# Design review of a minibinder against Pseudomonas immunity protein 50

The target is immunity protein 50 from Pseudomonas, or possibly one domain of it. Its site spans strands, loops and part of a helix, mixing acidic side chains with tyrosines and small polar residues.

Target sequence: MRPLEMSFEGIEKLSIIPDFDFYNLNLVLGLSLQRENMGHAVDTYRVTLEMLYESEQSAFEVVLEFTGVRRLVVPDVCGSFYLSEVEVDDVSADQLEGVKYSLKDYGGTGFEVLAREFSVVSCKQNL

Starting minibinder, 92 residues: GVRASAEPIPGSDPSDVRVRLEVDGVEMPPILVNVNDPDRILEPSSPVEAVPLDQGPNGLRFLARIGDRTYLVTVRRRPRDGSVRARAYPAR

Predicted structure:
Amino acid sequence: MRPLEMSFEGIEKLSIIPDFDFYNLNLVLGLSLQRENMGHAVDTYRVTLEMLYESEQSAFEVVLEFTGVRRLVVPDVCGSFYLSEVEVDDVSADQLEGVKYSLKDYGGTGFEVLAREFSVVSCKQNL
Amino acid sequence: GVRASAEPIPGSDPSDVRVRLEVDGVEMPPILVNVNDPDRILEPSSPVEAVPLDQGPNGLRFLARIGDRTYLVTVRRRPRDGSVRARAYPAR
């Protein structure tokens, strides 16, 4: 679907990718997990994903960020961290406390992030 | 330019895929791959040579060398309906 059906911070940064589709975010170039906000009732984690987006004619490096992370499932990474069927959804309708966004790979790895916040930090053409 | 297409191989492992590259309007011999086993490039056809790079379940990235040109090729299979998709672009 040409327009994205959901809203998130940094969505405008994806405008340089024609017909953007999360399905084409496949190779994980970097993953970081950092704990933030040590002082109050809800400790939060930040997950940053650097990924390669491959379209028909070009590739882009896309950095995604999740904050308020409630679930992170990282697969066994054996030489390669490739997600063949990524979906990102607004799961607010599921009424899970403190969770609005889900990223999940349905291609077989089981990679998953559930978080309060999701944003695109940067998007740069690579080649 | 380059264009890629892919189709499943009837009567074979569901992960076996035939990949076709069209380079500057010329269709190359097919590349046979298994999207779940990069060591099983089934029938690399001269003059096309394929070298695997990355793999996940149901997906494969590889280099296709055709003469002095090299292309990055990705092939993915969607488990829900068995459809396959390939993309290719020049490697520099």
């Amino acid at each position: 679907m040409r327009p994205l059906e959901m809203s998130f911070e940094g969505i405008e940064k994806l405008s340089i990718i024609p017909d953007f589709d999360f399905y084409n975010l496949n190779l994980v170039l970097g993953l970081s997990l950092q704990r933030e906000n040590m002082g109050h009732a809800v400790d939060t984690y930040r997950v940053t994903l650097e990924m390669l987006y491959e379209s028909e004619q070009s590739a882009f490096e896309v950095v995604l960020e999740f904050t308020g992370v409630r679930r992170l499932v990282v697969p066994d990474v054996c030489g390669s961290f490739y997600l063949s069927e990524v979906e990102v959804d607004d799961v607010s309708a599921d009424q899970l406390e403190g969770v609005k966004y889900s990223l999940k790979d349905y291609g077989g790895t089981g990679f998953e992030v559930l978080a309060r916040e999701f944003s695109v930090v940067s998007c740069k053409q690579n080649l | 330019g380059v264009r890629a297409s892919a189709e499943p191989i009837p009567g074979s492992d569901p992960s076996d895929v035939r990949v076709r590259l069209e380079v500057d309007g010329v269709e190359m011999p097919p590349i046979l791959v298994n999207v779940n086993d990069p060591d099983r490039i089934l029938e690399p056809s001269s003059p096309v040579e394929a070298v695997p790079l990355d793999q996940g379940p149901n997906g494969l990235r590889f280099l296709a060398r055709i003469g002095d040109r090299t292309y990055l090729v990705t092939v993915r299979r969607r488990p829900r309906d068995g459809s396959v998709r390939a993309r290719a672009y020049p490697a520099r």

All structures and outcomes here are computational predictions, and none has been confirmed by experiment. Each trial is made on the best design so far, called the parent, and compared with it. Mutated positions always belong to the binder.

1. Q55S shortens a strand 4 residue whose backbone hydrogen-bonds to target S80. The variant ranks higher and becomes the parent. Serine keeps the same bond, so the contacts do not explain the gain.

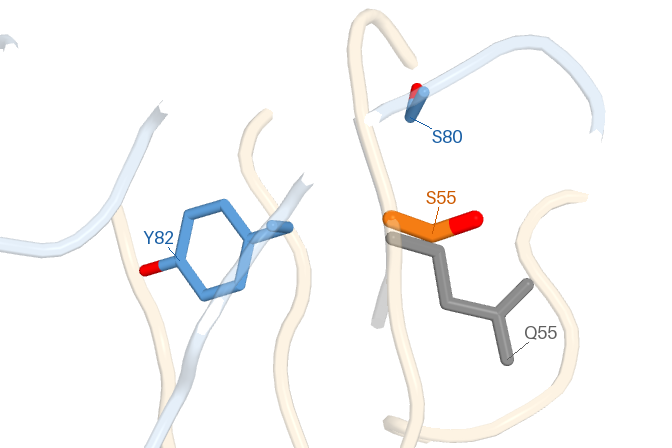
Q55S beside target S80 and Y82, with the old side chain gray, the new one orange and target residues blue. Here and below, any dashes link polar atoms that lie close in one sampled model; a bond that most other predictions lack is treated as absent in the text.

2. R87V, on strand 7, replaces an arginine that lies against target S55 and forms a salt bridge with E56. Predicted binding is improved, and the mutation is kept. Valine still touches both residues, and binder T74 gains a hydrogen bond to target E54. A compact side chain suited to a strand may be worth more here than the salt bridge.

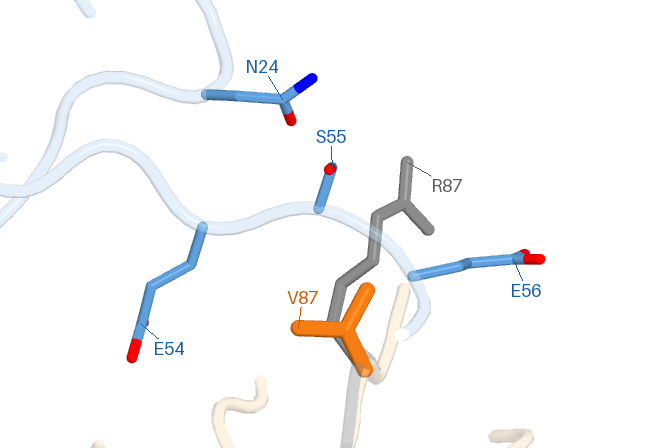
R87V with target N24, E54, S55 and E56.

3. R85D reverses the charge of a strand 7 residue resting on target Y23. It outperforms the parent in silico and is carried forward. Aspartate adds a hydrogen bond to Y23, plausibly because a carboxylate is a good acceptor for the tyrosine hydroxyl. Other shifts may contribute, including a new contact between binder P79 and target G107.

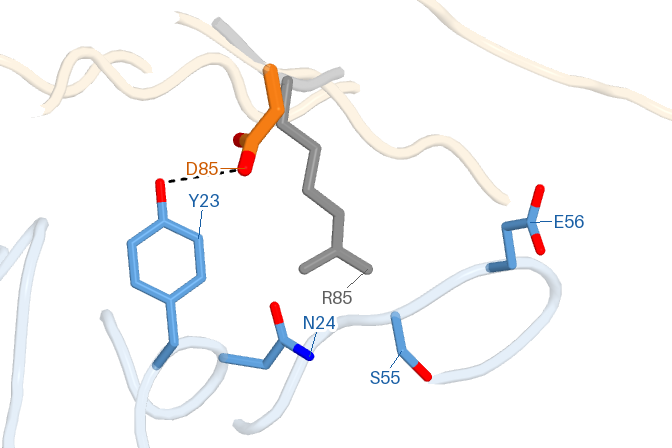
R85D with target Y23, N24, S55 and E56.

4. N58R changes a loop asparagine that hydrogen-bonds to the backbone of target G107 and, through its own backbone, to target S84. The variant ranks far lower, so N58 stays. The complex cannot be modelled with confidence, leaving it only a guess that arginine is too long for this spot.

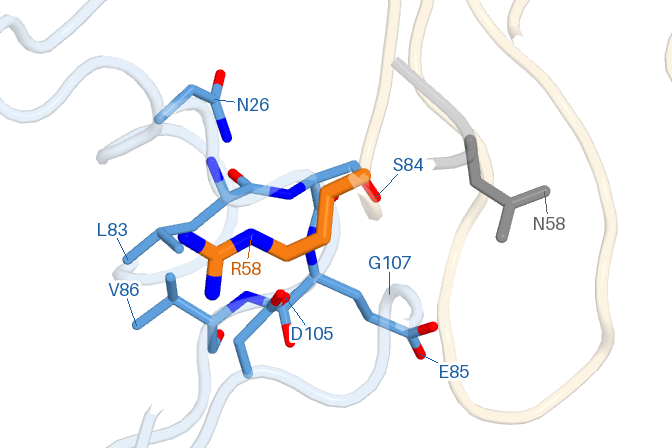
N58R laid onto the parent's pose, near target S84, E85, D105 and G107.

5. G59I adds a side chain on strand 5, where glycine only grazes target Y82 and S84. The mutation is predicted to stabilize the complex and joins the parent. Isoleucine nestles against target N26, Y82, L83 and S84, probably filling space that glycine leaves empty.

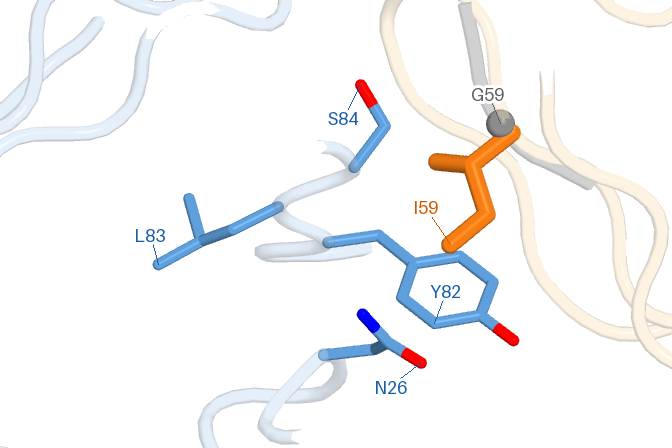
G59I among target N26, Y82, L83 and S84.

6. I59W puts a larger, aromatic residue against that same patch of target N26, Y82, L83 and S84. Predicted affinity is much lower, and isoleucine is retained. Tryptophan touches target S80 and Y82 instead, while binder P57 loses its contacts with target S84 and G108. The ring seems too bulky to sit here without displacing the adjacent binder loop.

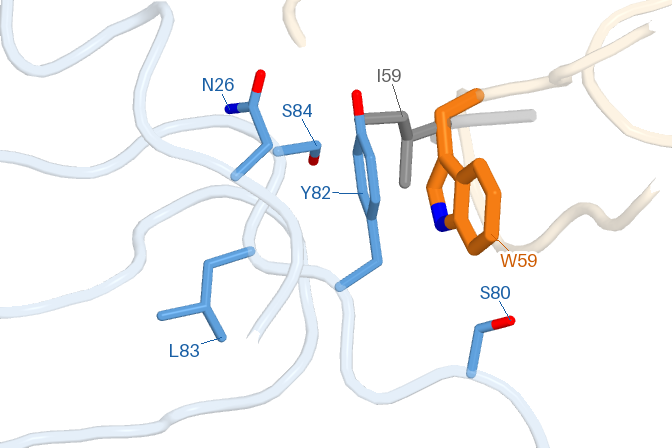
I59W with target N26, S80, Y82, L83 and S84.

7. Y89H alters a strand 7 tyrosine that hydrogen-bonds to target E54 and lies across E54, Q57, S58 and A59. The variant underperforms in silico by a wide margin and is dropped. Histidine only brushes this stretch, and binder V2 loses its backbone hydrogen bond to target Q57. The smaller ring probably lacks the necessary reach.

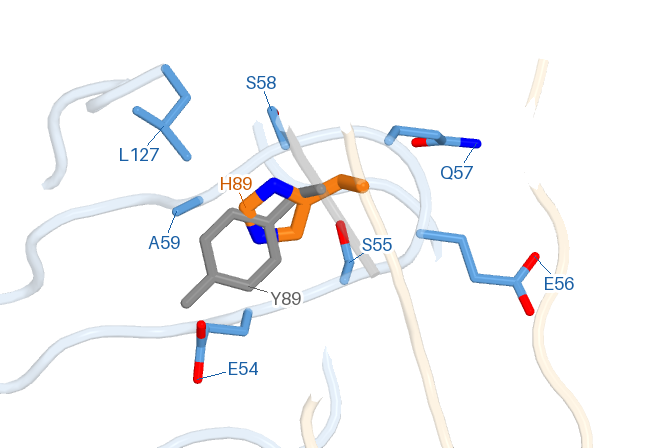
Y89H beside the target stretch from E54 to A59.

8. Y89K replaces the same tyrosine, which covers target E54 and Q57 through A59, with a flexible cation. Predicted binding is sharply reduced, so the parent stands. Lysine forms a salt bridge with target E54 but loses the ring's packing, suggesting that charge pairing cannot replace that broad contact.

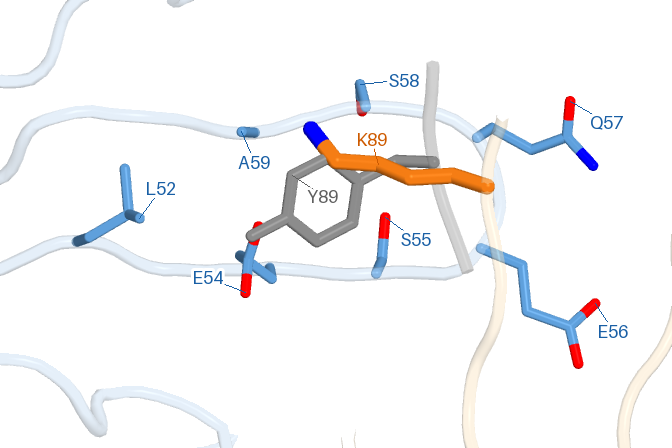
Y89K with target L52 and E54 through A59.

9. G1S, L63F and T74S are made together. Binder G1, in a loop, grazes target Q57; L63, on strand 5, has no consistent target contact; and T74, on strand 6, presses against target E54 and hydrogen-bonds to it and Y82. The combination ranks higher, and all three are carried forward. S1 still only skims the target, F63 makes no lasting contact, and S74 keeps the hydrogen bonds without the packing. The contacts offer no clear explanation, and no single mutation can be credited.

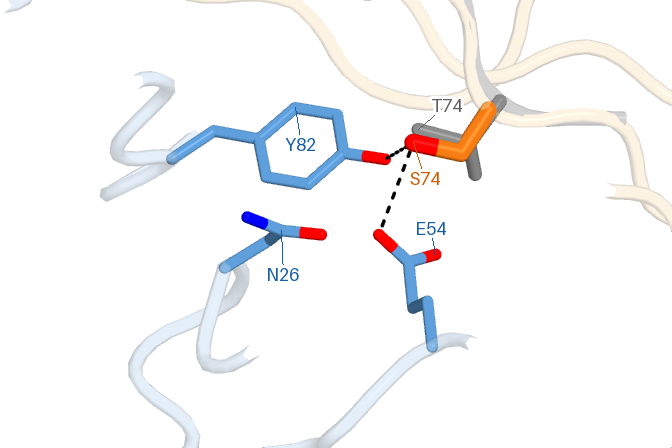
T74S with target N26, E54 and Y82.

10. R3D reverses a charge on strand 1, where arginine has only glancing contact with target E56 and Q57. Predicted binding is essentially unchanged, and R3 stays. Aspartate hydrogen-bonds to Q57 but sits near the like charge of E56, effects that may cancel.

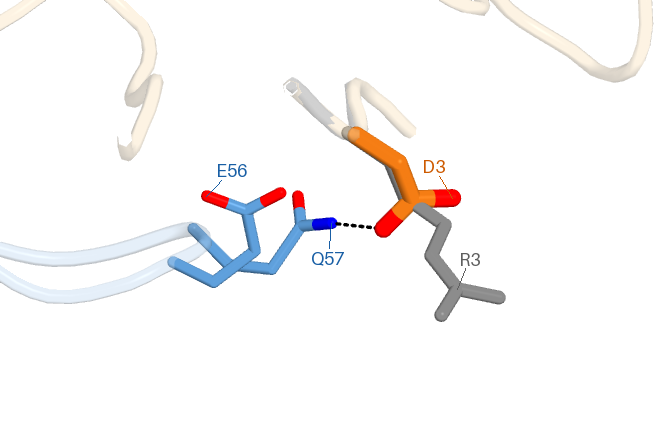
R3D near target E56 and Q57.

11. V87K returns a positive charge to strand 7, where valine now sits against target E54, S55 and E56. This variant ranks far below the parent and is set aside. No reliable placement of the binder emerges. Together with trial 2, this suggests that a short, branched residue fits better than a long cation, despite the acidic neighbors.

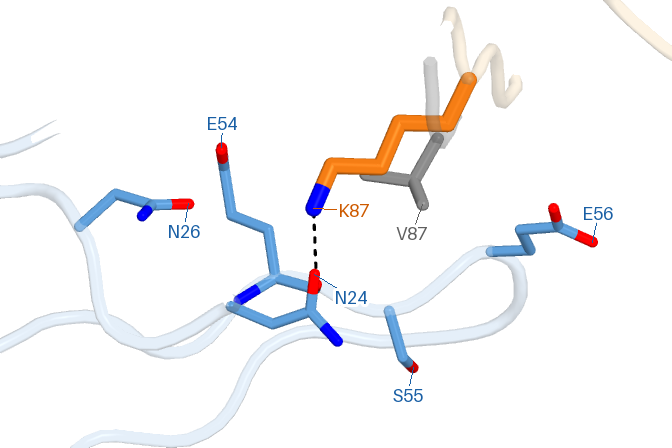
V87K with target N24, N26, E54, S55 and E56.

12. R78P replaces a strand 6 arginine lying against target Y23 and E85. The two designs rank about equally, and the parent is retained. Proline keeps both contacts and adds target S84, while contacts elsewhere are both gained and lost. The positive charge appears dispensable here.

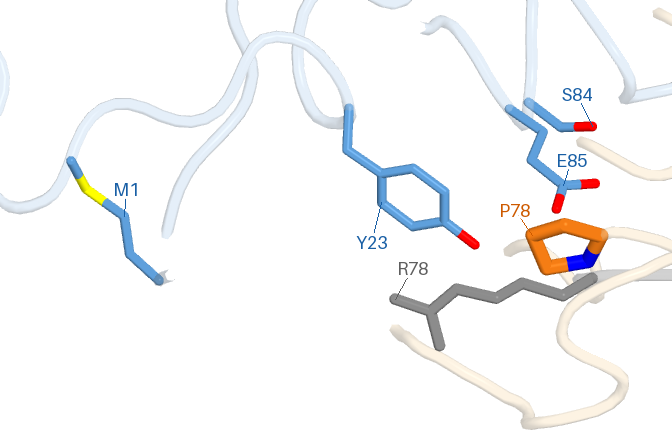
R78P with target M1, Y23, S84 and E85.

13. Y89R puts arginine in place of the tyrosine that bonds to target E54 and covers Q57, S58 and A59. It is predicted to destabilize the complex substantially, so Y89 remains. Arginine pairs with E54 and reaches A59, but no longer covers Q57 or S58. Alongside histidine and lysine, it points to a need for tyrosine's combination of ring size and hydroxyl reach.

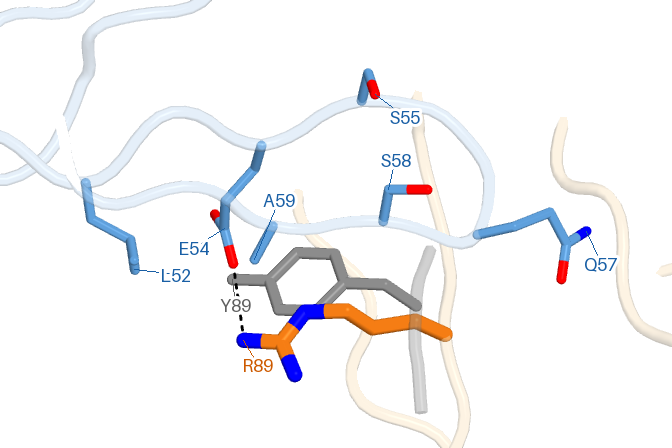
Y89R beside target E54, Q57, S58 and A59.

14. S74N enlarges the strand 6 serine that hydrogen-bonds to target E54 and Y82. Predicted affinity is lower, and serine is kept. Asparagine preserves those bonds, adds one to target N26 and presses on E54, so the contacts alone do not explain the decline. Burying the larger amide may cost more than its bonding repays.

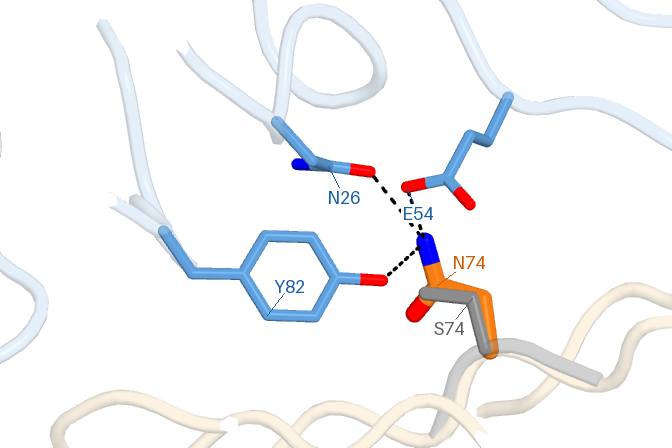
S74N with target N26, E54 and Y82.

15. R92V changes the binder's terminal residue, which leans on target L127 and hydrogen-bonds to its backbone. Predicted affinity is about the same, and the mutation is not adopted. Valine scarcely reaches L127, suggesting that this peripheral contact contributes little.

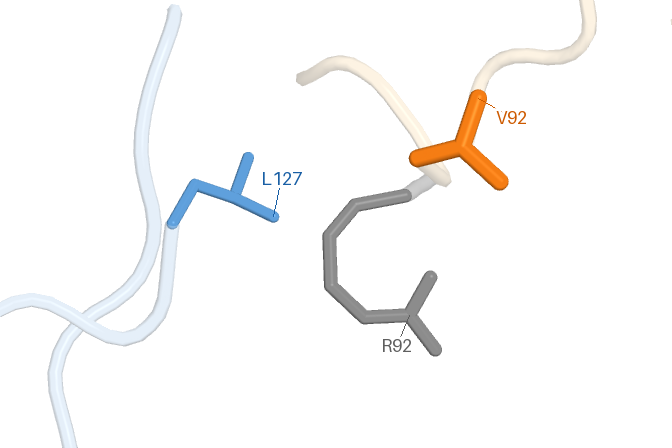
R92V beside target L127.

16. R78Y introduces an aromatic ring where the strand 6 arginine meets target Y23 and E85. It strongly underperforms the parent in silico and is discarded. Tyrosine keeps both partners, but binder D54 loses its packing against target S80 and Y82, and binder P57 its backbone bond to target S84. Since proline is tolerated, a bulky ring shifting the binder is a likelier cause than the lost charge.

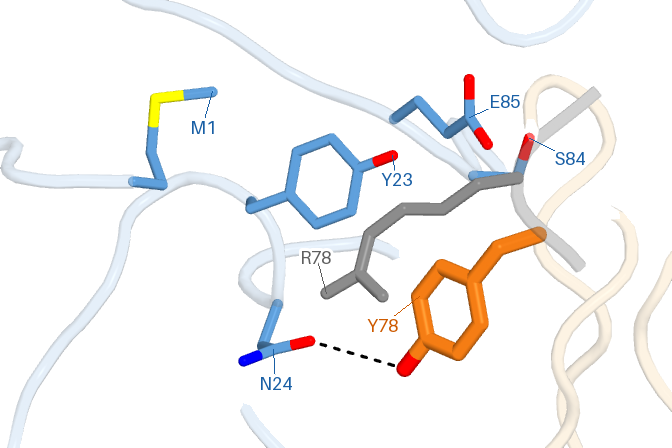
R78Y with target Y23, N24, S84 and E85.

17. R61Y exchanges a strand 5 arginine that forms a salt bridge with target E54 and rests on Y82. Predicted binding is greatly reduced, and R61 stays. Tyrosine still touches Y82 but offers E54 only a neutral hydrogen bond, and the backbone bonds from binder V2 and S55 to the target disappear. Both the charge and the shape of arginine may matter.

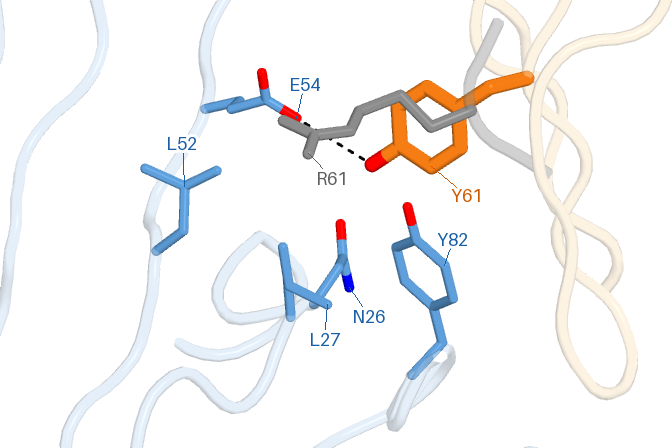
R61Y with target N26, L27, L52, E54 and Y82.

The best design overall comes from trial 9 and carries G1S, Q55S, G59I, L63F, T74S, R85D and R87V. It ranks far above the start, and its interface is predicted with confidence.

Final sequence: SVRASAEPIPGSDPSDVRVRLEVDGVEMPPILVNVNDPDRILEPSSPVEAVPLDSGPNILRFFARIGDRTYLVSVRRRPRDGSVDAVAYPAR

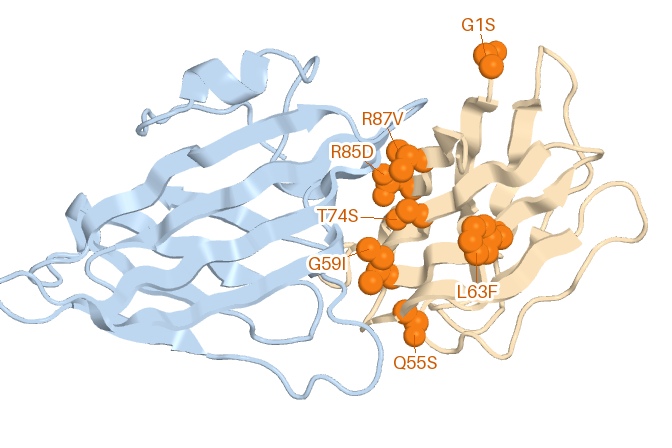
The whole final complex, with the target pale blue, the binder pale orange and side chains that differ from the start as orange spheres.

Against this target, the predictions favor a close fit around target E54 and Y82. On the binder, that means tyrosine at 89, arginine at 61, a small hydroxyl-bearing residue at 74, and branched hydrophobic residues at 59 (isoleucine) and 87 (valine). They also favor aspartate at 85 facing target Y23, asparagine at 58 facing target G107, and serine at 55. Binder R76, bonded to target N24 and N26, and binder R80, paired with target E85 and E87, also form part of the modelled interface but are not varied here.

Binder positions 3, 78 and 92 each tolerate a substitution without predicted benefit. The predictions disfavor bulky aromatics at 59, 61 and 78, long cations at 58, 87 and 89, histidine at 89 and asparagine at 74. Although the site is acidic, they reward fit more consistently than added positive charge.